Biochemist: The target is an ABM domain-containing protein from Hymenochaetales: MASTPDAFSNKVILVAQVSAKPGKGDDLQRYLTAIHKFSNSDGEPGCLTFRTSRSGDKFVVFEEYADKAAVAKHFEGEQFKAFVAAAPEIAEGGPTLAYYEEFTSA

The starting binder is a nanobody, numbered sequentially along its chain: QVQLVESGGGLVQPGGSLRLSCAASRSISWFKSMGWYRQAPGKERESVASHSFYGITKYADSVKGRFTISRDNAKNTVYLQMNSLKPEDTAVYYCTTRDRVKKEISWGQGTQVTVSS

The predicted pose of the binder on its target:
């Protein structure tokens, strides 16, 4: 996996992981839900996939972007900024961001 | 506020290498960016390298290919690996952070790098 998409020339797969503080899972889910709604809308056309998942207080988001510029634009979104503002109170530590290139069958 | 403490500066010959470290007093995981600036005597402070939250790195043209910025969120530490050092790299190097929420820049106290034969 890569910690940055700098070397990628095509679509970018991002696997993001974050954990909620005890008792804060529903709060964190609400923020991720807001991001999910925006990123799957016409307002973020560069986001091709945004799939959220939860197990207890742990969250995984599977994301796909048209290119690395689309990744940067996603992290400037208002819903993401709102999540970051709340994160010190609801998230256990920081997120893990892992980047992949897609491979397919011929 | 986050407090930043730089280390790893010193005297080195041209062509040598140094690794600067910047220890943060609290978690750096959610900052918009972390970076390095430098100021040589009689010159304005200039950006050297930055590392965004999502992993994009940027470098001044004068150091591209020679310097590498990285960070270790678990250790709350940012690094600047400086290779192929030149006398022109002589400066005080400052670690910086940008907070996404508060829109402010925090600065370390600086560490001296001197490149001289």
């Amino acid at each position: 996996m890569a910690s940055t998409p700098d070397a990628f020339s095509n679509k970018v797969i991002l696997v993001a992981q974050v954990s909620a503080k005890p008792g804060k899972g529903d709060d964190l889910q609400r923020y991720l839900t807001a991001i999910h709604k925006f990123s799957n809308s016409d307002g973020e056309p560069g986001c091709l996939t945004f799939r959220t998942s939860r197990s207890g207080d742990k969250f995984v988001v599977f994301e796909e972007y048209a290119d690395k510029a689309a990744v940067a634009k996603h992290f400037e979104g208002e819903q993401f900024k709102a999540f970051v503002a709340a994160a010190p109170e609801i998230a256990e530590g920081g997120p893990t961001l892992a980047y992949y290139e897609e491979f397919t069958s011929a | 506020q986050v407090q930043l403490v730089e280390s790893g500066g010193g005297l080195v010959q041209p062509g040598g290498s140094l690794r600067l470290s910047c220890a943060a007093s609290r978690s750096i995981s959610w900052f918009k960016s972390m970076g390095w600036y430098r100021q040589a005597p009689g010159k304005e402070r200039e950006s050297v390298a930055s590392h965004s939250f999502y992993g994009i790195t940027k470098y001044a043209d004068s150091v591209k290919g020679r310097f590498t910025i990285s960070r270790d969120n678990a250790k709350n530490t940012v690094y600047l690996q400086m290779n192929s050092l030149k006398p022109e790299d002589t400066a005080v190097y400052y670690c910086t952070t940008r907070d996404r929420v508060k829109k402010e820049i925090s600065w370390g106290q600086g560490t001296q790098v001197t490149v001289s034969s």

All structures and binding effects here are computed estimates that still need testing by experiment.

Does W30M/F53W improve affinity for the target?

Structural biologist: Yes, predicted affinity improves. In the binder's CDR1, Trp30 lies against target Val18, Phe83, Val84, Ala87, Gly94 and Pro95 and hydrogen-bonds to the Gly93 backbone. Met30 keeps only Gly94 and Pro95, but binder Phe31 now reaches target Val84, Ala87 and Gly94. In CDR2, Trp53 offers a larger ring system to the same hydrophobic target residues, Phe75, Phe80, Pro95 and Leu97. That may outweigh some lost CDR3 packing, though neither substitution is isolated. This design becomes the template, the best so far, on which the next is built.

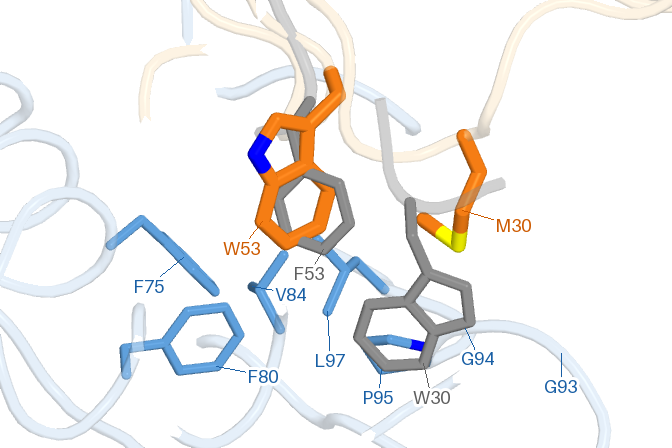
W30M/F53W is shown with old side chains in gray, new ones in orange, and target residues including Phe75, Phe80 and Pro95 in blue. Here and below, any dashes link polar atoms that lie close in one sampled model; the text counts only contacts that most of the models share.

Biochemist: Tell me whether R100I/V101I binds better or worse than the template.

Structural biologist: Better, by prediction. In the template's CDR3, Arg100 forms a salt bridge with target Glu76, whereas Ile100 only grazes target Phe75, Lys81 and Val84. Ile101 keeps valine's contacts with target Lys81 and Val84, and binder Trp53 loses target Pro95 and Leu97. These contacts don't explain the gain. Both substitutions carry forward.

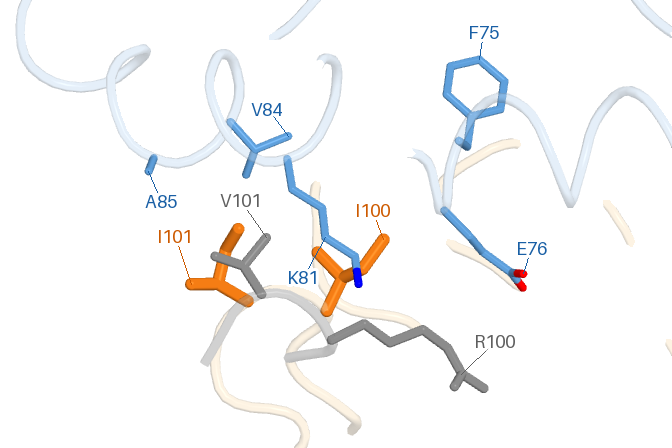
R100I/V101I is shown beside target Glu76, Lys81 and Val84.

Biochemist: Label F31R/Y54F/T57I as gain, loss or neutral for binding.

Structural biologist: A predicted gain, with a shifted pose. Binder Tyr54 rests on target Ala72 and Phe75; Phe54 sits among Phe75, Phe80, Val84 and Leu97, keeping its backbone hydrogen bond to target Tyr99. Without the hydroxyl, the ring may suit that hydrophobic patch better, although the three substitutions can't be separated. Binder Trp53 moves off the patch to target Gly94 and Pro95. Arg31 keeps only target Val84 of phenylalanine's partners, and Ile57 trades hydrogen bonds with target Asp6 for packing against Thr4 and Asp6. This is the new template.

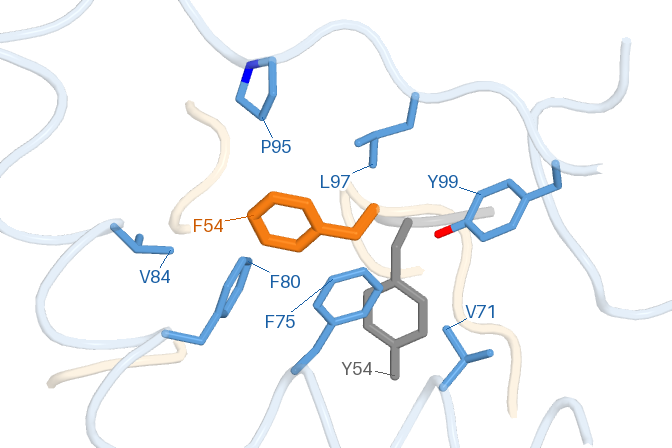
Y54F is shown with target Phe75, Phe80, Val84, Leu97 and Tyr99.

Biochemist: Say we put R31L/F54D/G55E into the binder. Gain, loss or no real change?

Structural biologist: A large predicted loss, with no reliable pose to read new contacts from. Asp54 would put a charge where the template's ring meets target Phe75, Phe80 and Leu97, which is probably costly. Replacing binder Arg31, against target Val84, or Gly55, whose backbone hydrogen-bonds to target Thr4, could also contribute. The template stays.

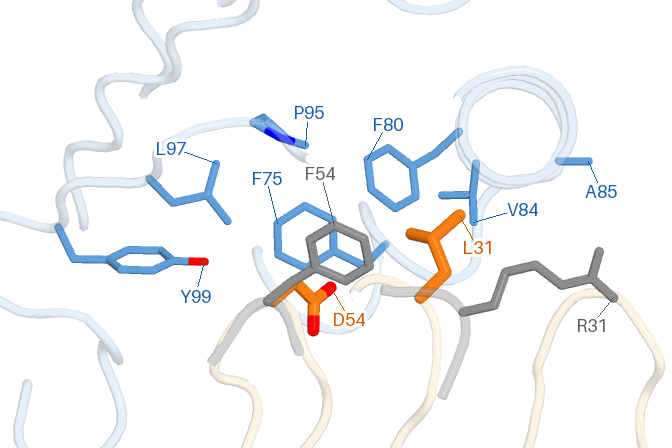
F54D and R31L are laid onto the template's pose near target Phe75, Phe80, Val84 and Leu97.

Biochemist: Does W53R/K58N compromise binding relative to the template?

Structural biologist: Yes, severely in the prediction, and the binder's placement becomes uncertain. Its Trp53 lies against target Gly94 and Pro95, a surface that plausibly suits a broad ring better than a flexible, charged arginine. Binder Lys58 only brushes target Glu76, so I suspect position 53 more.

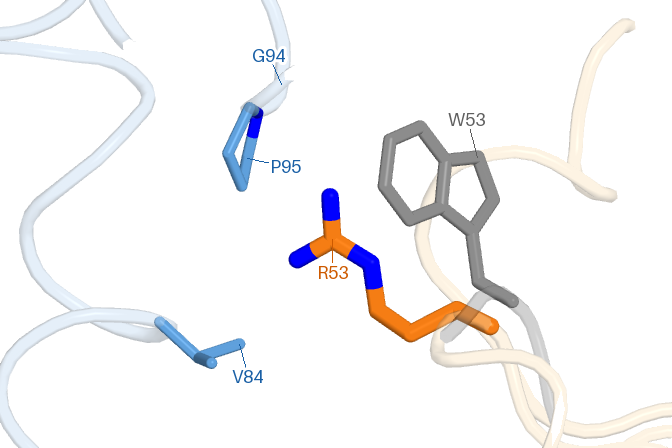
W53R is laid onto the template's pose beside target Val84, Gly94 and Pro95.

Biochemist: Can you tell me whether I56W/Y59R improves affinity?

Structural biologist: No, computed affinity drops sharply, and no dependable pose emerges. Binder Ile56 fits against Val71, Ala72 and Phe75 on a target helix, where tryptophan may be too bulky. Binder Tyr59 hardly reaches target Asp6, but its replacement could matter too.

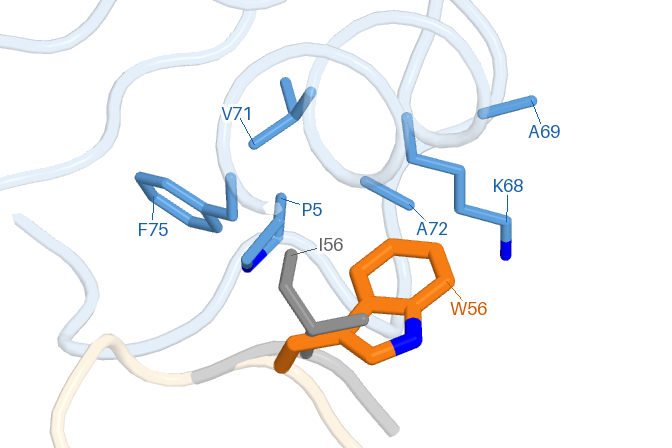
I56W is shown with target Val71, Ala72 and Phe75.

Biochemist: Does I56V/I101E leave binding better or worse than the template's?

Structural biologist: Far worse, as modelled, with no trustworthy pose. Valine trims a carbon from the binder's contact with that helix. Glu101 replaces an isoleucine lying against target Lys81 and Val84. It might seem a partner for the lysine, but taking a carboxylate out of water can cost more than a salt bridge returns. This design alone can't assign the blame.

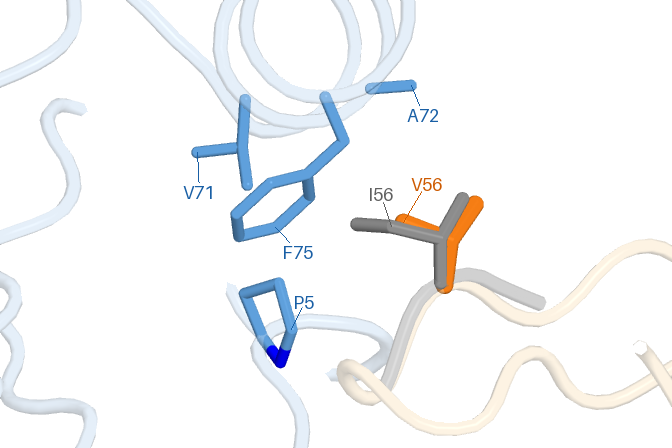
I56V is shown near target Pro5, Val71, Ala72 and Phe75.

Biochemist: Classify G55S/I101L as gain, loss or neutral.

Structural biologist: A large predicted loss, and the new contacts can't be resolved. Binder Gly55 makes the backbone hydrogen bond to target Thr4, and glycine allows tight approaches and backbone angles that even serine may not. Leucine at binder position 101 stays hydrophobic but changes the shape facing target Lys81 and Val84. Either could be responsible.

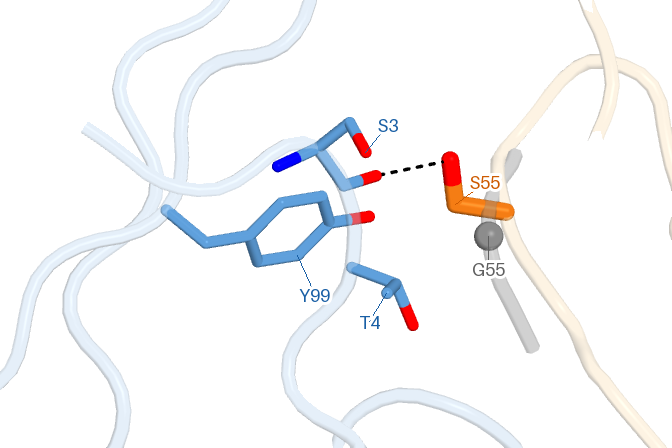
G55S is shown with target Ser3, Thr4 and Tyr99.

Biochemist: Suppose the binder carries F54M/I56Y. Gain, loss or no real change?

Structural biologist: A heavy loss in modelled binding, without a settled pose. Both original binder residues touch target Phe75. Methionine gives up the rigid ring at 54, while tyrosine adds bulk and a hydroxyl at 56. I infer that this patch needs a matching shape as well as nonpolar surface.

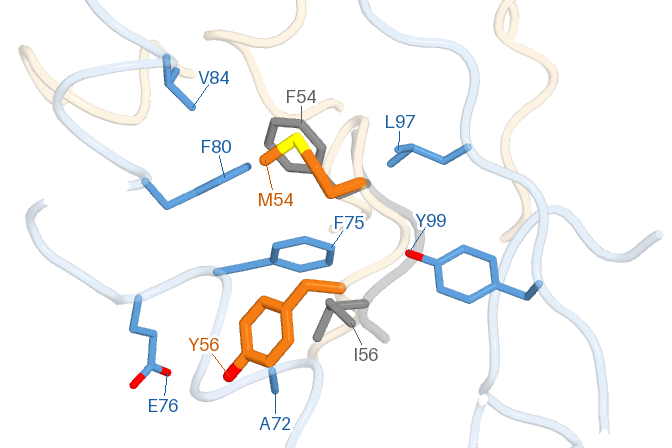
F54M/I56Y is shown with target Ala72, Phe75, Phe80 and Leu97.

Biochemist: Does K32E/K102T compromise binding?

Structural biologist: No, it's a predicted improvement. Neither binder position, 32 in CDR1 or 102 in CDR3, touches the target consistently before or after. Binder Met30 picks up target Gly94, and binder Ile101 loses target Val84, which doesn't explain the gain. Reduced positive charge might help, or the loops might settle differently. Both substitutions join the template.

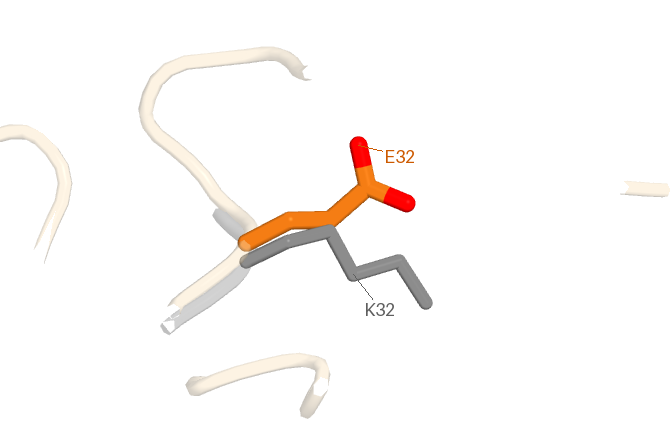
K32E is shown with no target residue close enough to be drawn.

Biochemist: Would F54W/G55S improve affinity over this template?

Structural biologist: No, expected affinity falls steeply, and the binder can't be placed reliably. Trp54 may overfill the site around target Phe75 and Phe80, or Ser55 may disturb the backbone bond to target Thr4. G55S now appears in two heavy losses, though never alone.

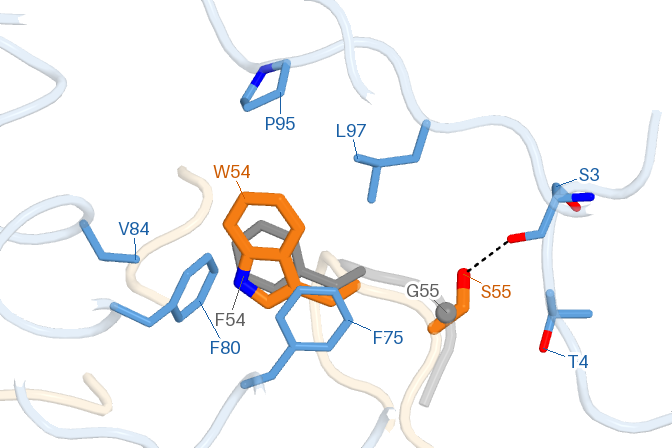
F54W/G55S is shown with target Thr4, Phe75, Phe80 and Leu97.

Biochemist: Tell me whether I56V/Y59H binds better or worse than the template.

Structural biologist: Neither; predicted binding looks about equal. Binder Val56 lets go of target Val71 but holds Ala72 and Phe75, while His59 loses tyrosine's faint touch on target Asp6. Those lost contacts seem dispensable. That points to I101E as the likelier problem in I56V/I101E, although the background differs. The template is unchanged.

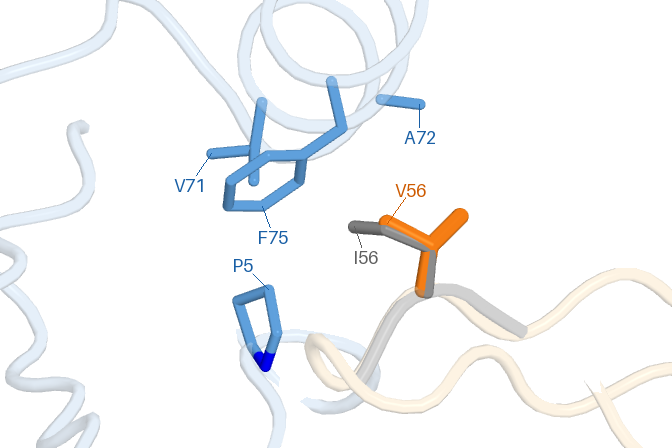
I56V is shown beside target Val71, Ala72 and Phe75.

Biochemist: Label R31G/G55Y/I101Y as gain, loss or neutral.

Structural biologist: A large computed loss, with no convincing pose. The binder gives up Arg31's side chain against target Val84, takes on a bulky ring where Gly55 approaches target Thr4, and puts another where Ile101 meets target Lys81. Crowding at 55 would fit the other losses involving that glycine, but remains an inference.

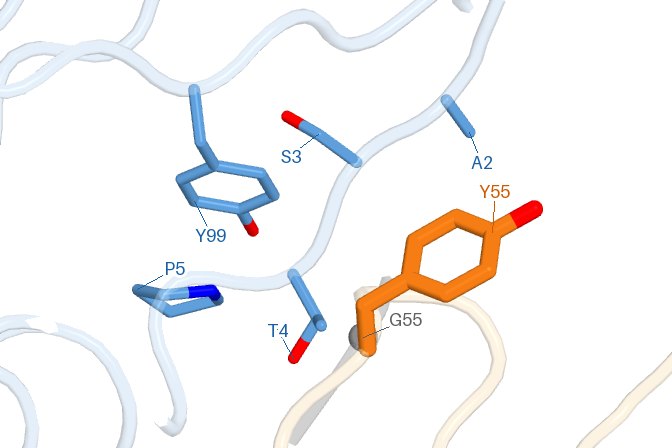
G55Y is shown with target Ser3, Thr4, Pro5 and Tyr99.

Biochemist: Say we introduce I56L/I100V. Gain, loss or no real change?

Structural biologist: A large loss is predicted. Binder Leu56 keeps target Ala72 and Phe75 but loses Val71, and Val100 loses isoleucine's light contact with target Lys81 and Val84. Binder Met30 gains target Phe83. Since Val56 gives up the same contact without apparent harm, the contacts don't account for such a drop. Branching next to the backbone, which isoleucine and valine share, may matter at 56, or position 100 may matter more than it appears to.

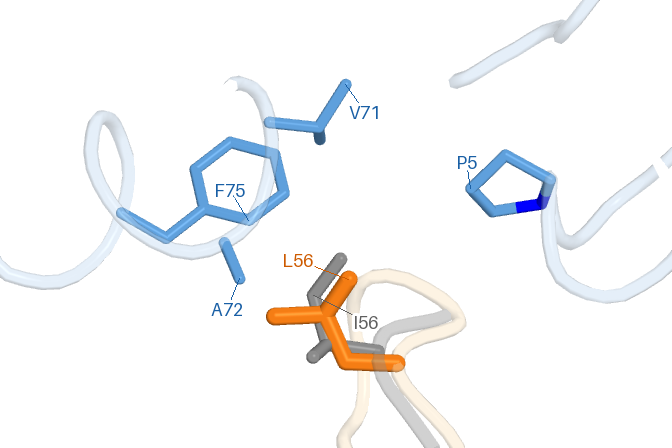
I56L is shown with target Val71, Ala72 and Phe75.

Biochemist: Does R31N/I57L compromise binding relative to the template?

Structural biologist: Yes, modelled binding weakens, though less than in the other losses. Binder Asn31 only skims target Val84, where the longer arginine packs. Leu57 keeps target Asp6 but loses Thr4, and binder Met30 exchanges target Gly94 for Phe83. Thinner packing at either substituted position could explain it.

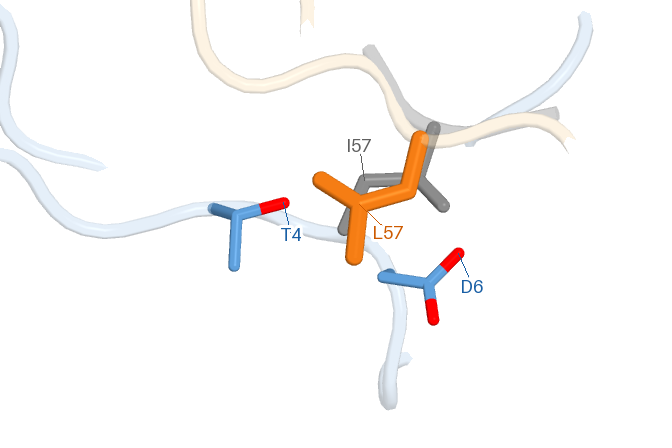
I57L is shown with target Thr4 and Asp6.

Biochemist: Can you tell me whether M30L/W53K improves affinity?

Structural biologist: No, predicted affinity drops a long way. Binder Leu30 retains target Val84 and Pro95 but loses methionine's contacts with Ala87 and Gly94. Lys53 finds no steady partner, whereas tryptophan covers target Gly94 and Pro95. Together with the W53R design, this suggests that a positively charged chain is a poor substitute for that ring.

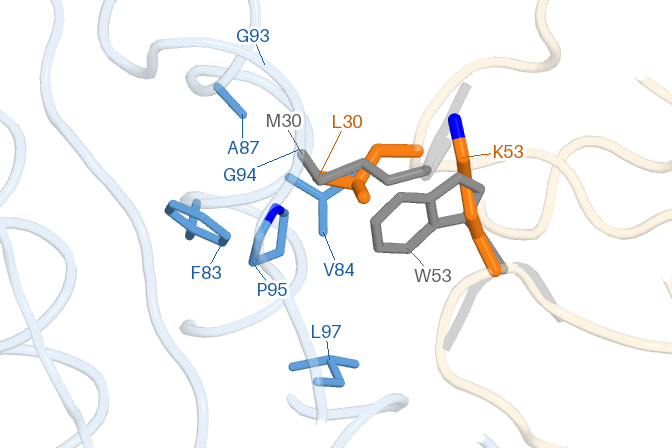
M30L/W53K is shown with target Val84, Ala87, Gly94 and Pro95.

Biochemist: Does F54Q/I56T/I57F leave binding better or worse?

Structural biologist: Far worse by prediction, with the pose unresolved. Binder Gln54 and Thr56 would bring polar groups to the hydrophobic surface around target Phe75, probably without partners to replace the water they shed. Phe57 also adds bulk where isoleucine meets target Thr4 and Asp6. The template stays.

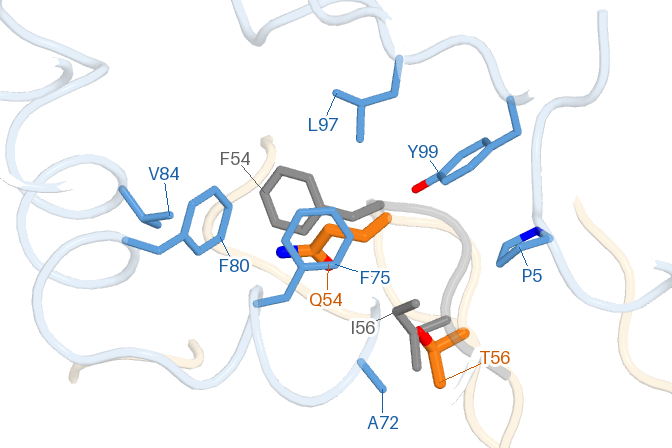
F54Q and I56T are shown with target Ala72, Phe75, Phe80 and Leu97.

Biochemist: Which design is best overall?

Structural biologist: The one carrying W30M/F31R/K32E/F53W/Y54F/T57I/R100I/V101I/K102T. It is predicted to bind far better than the start, with moderate confidence in its interface.

Its sequence is: QVQLVESGGGLVQPGGSLRLSCAASRSISMRESMGWYRQAPGKERESVASHSWFGIIKYADSVKGRFTISRDNAKNTVYLQMNSLKPEDTAVYYCTTRDIITKEISWGQGTQVTVSS

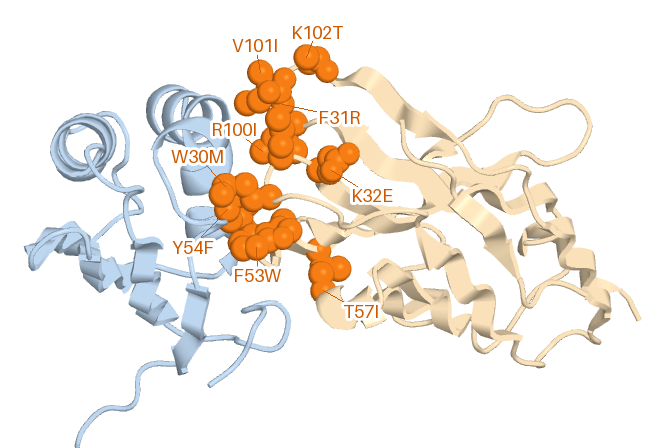
The whole final complex is shown with the target in pale blue, the binder in pale orange, and side chains that differ from the start as orange spheres.

Biochemist: What does this target want from a binder?

Structural biologist: The predictions favor a closely fitted, hydrophobic CDR2, though substitutions always come in groups, so each preference is inferred. Binder Phe54 is central, lying on target Phe75, Phe80, Val84 and Leu97 with a backbone bond to Tyr99. Around it, they favor tryptophan at 53 over target Gly94 and Pro95, glycine at 55 beside target Thr4, isoleucine or valine at 56 against target Ala72 and Phe75, and isoleucine at 57 against target Thr4 and Asp6.

In the other loops, they favor side chains with enough nonpolar reach: binder Met30 across target Val84, Ala87, Gly94 and Pro95, binder Arg31 on target Val84, and binder Ile101 on target Lys81. Binder Ile100, Glu32 and Thr102 accompany gains despite little or no contact.

The predictions argue against charged or polar residues at binder positions 53 and 54, replacing Gly55, large rings at 56, and probably glutamate at 101. Even conservative changes at 54 and 56 deserve caution, because shape appears to matter there as much as hydrophobicity.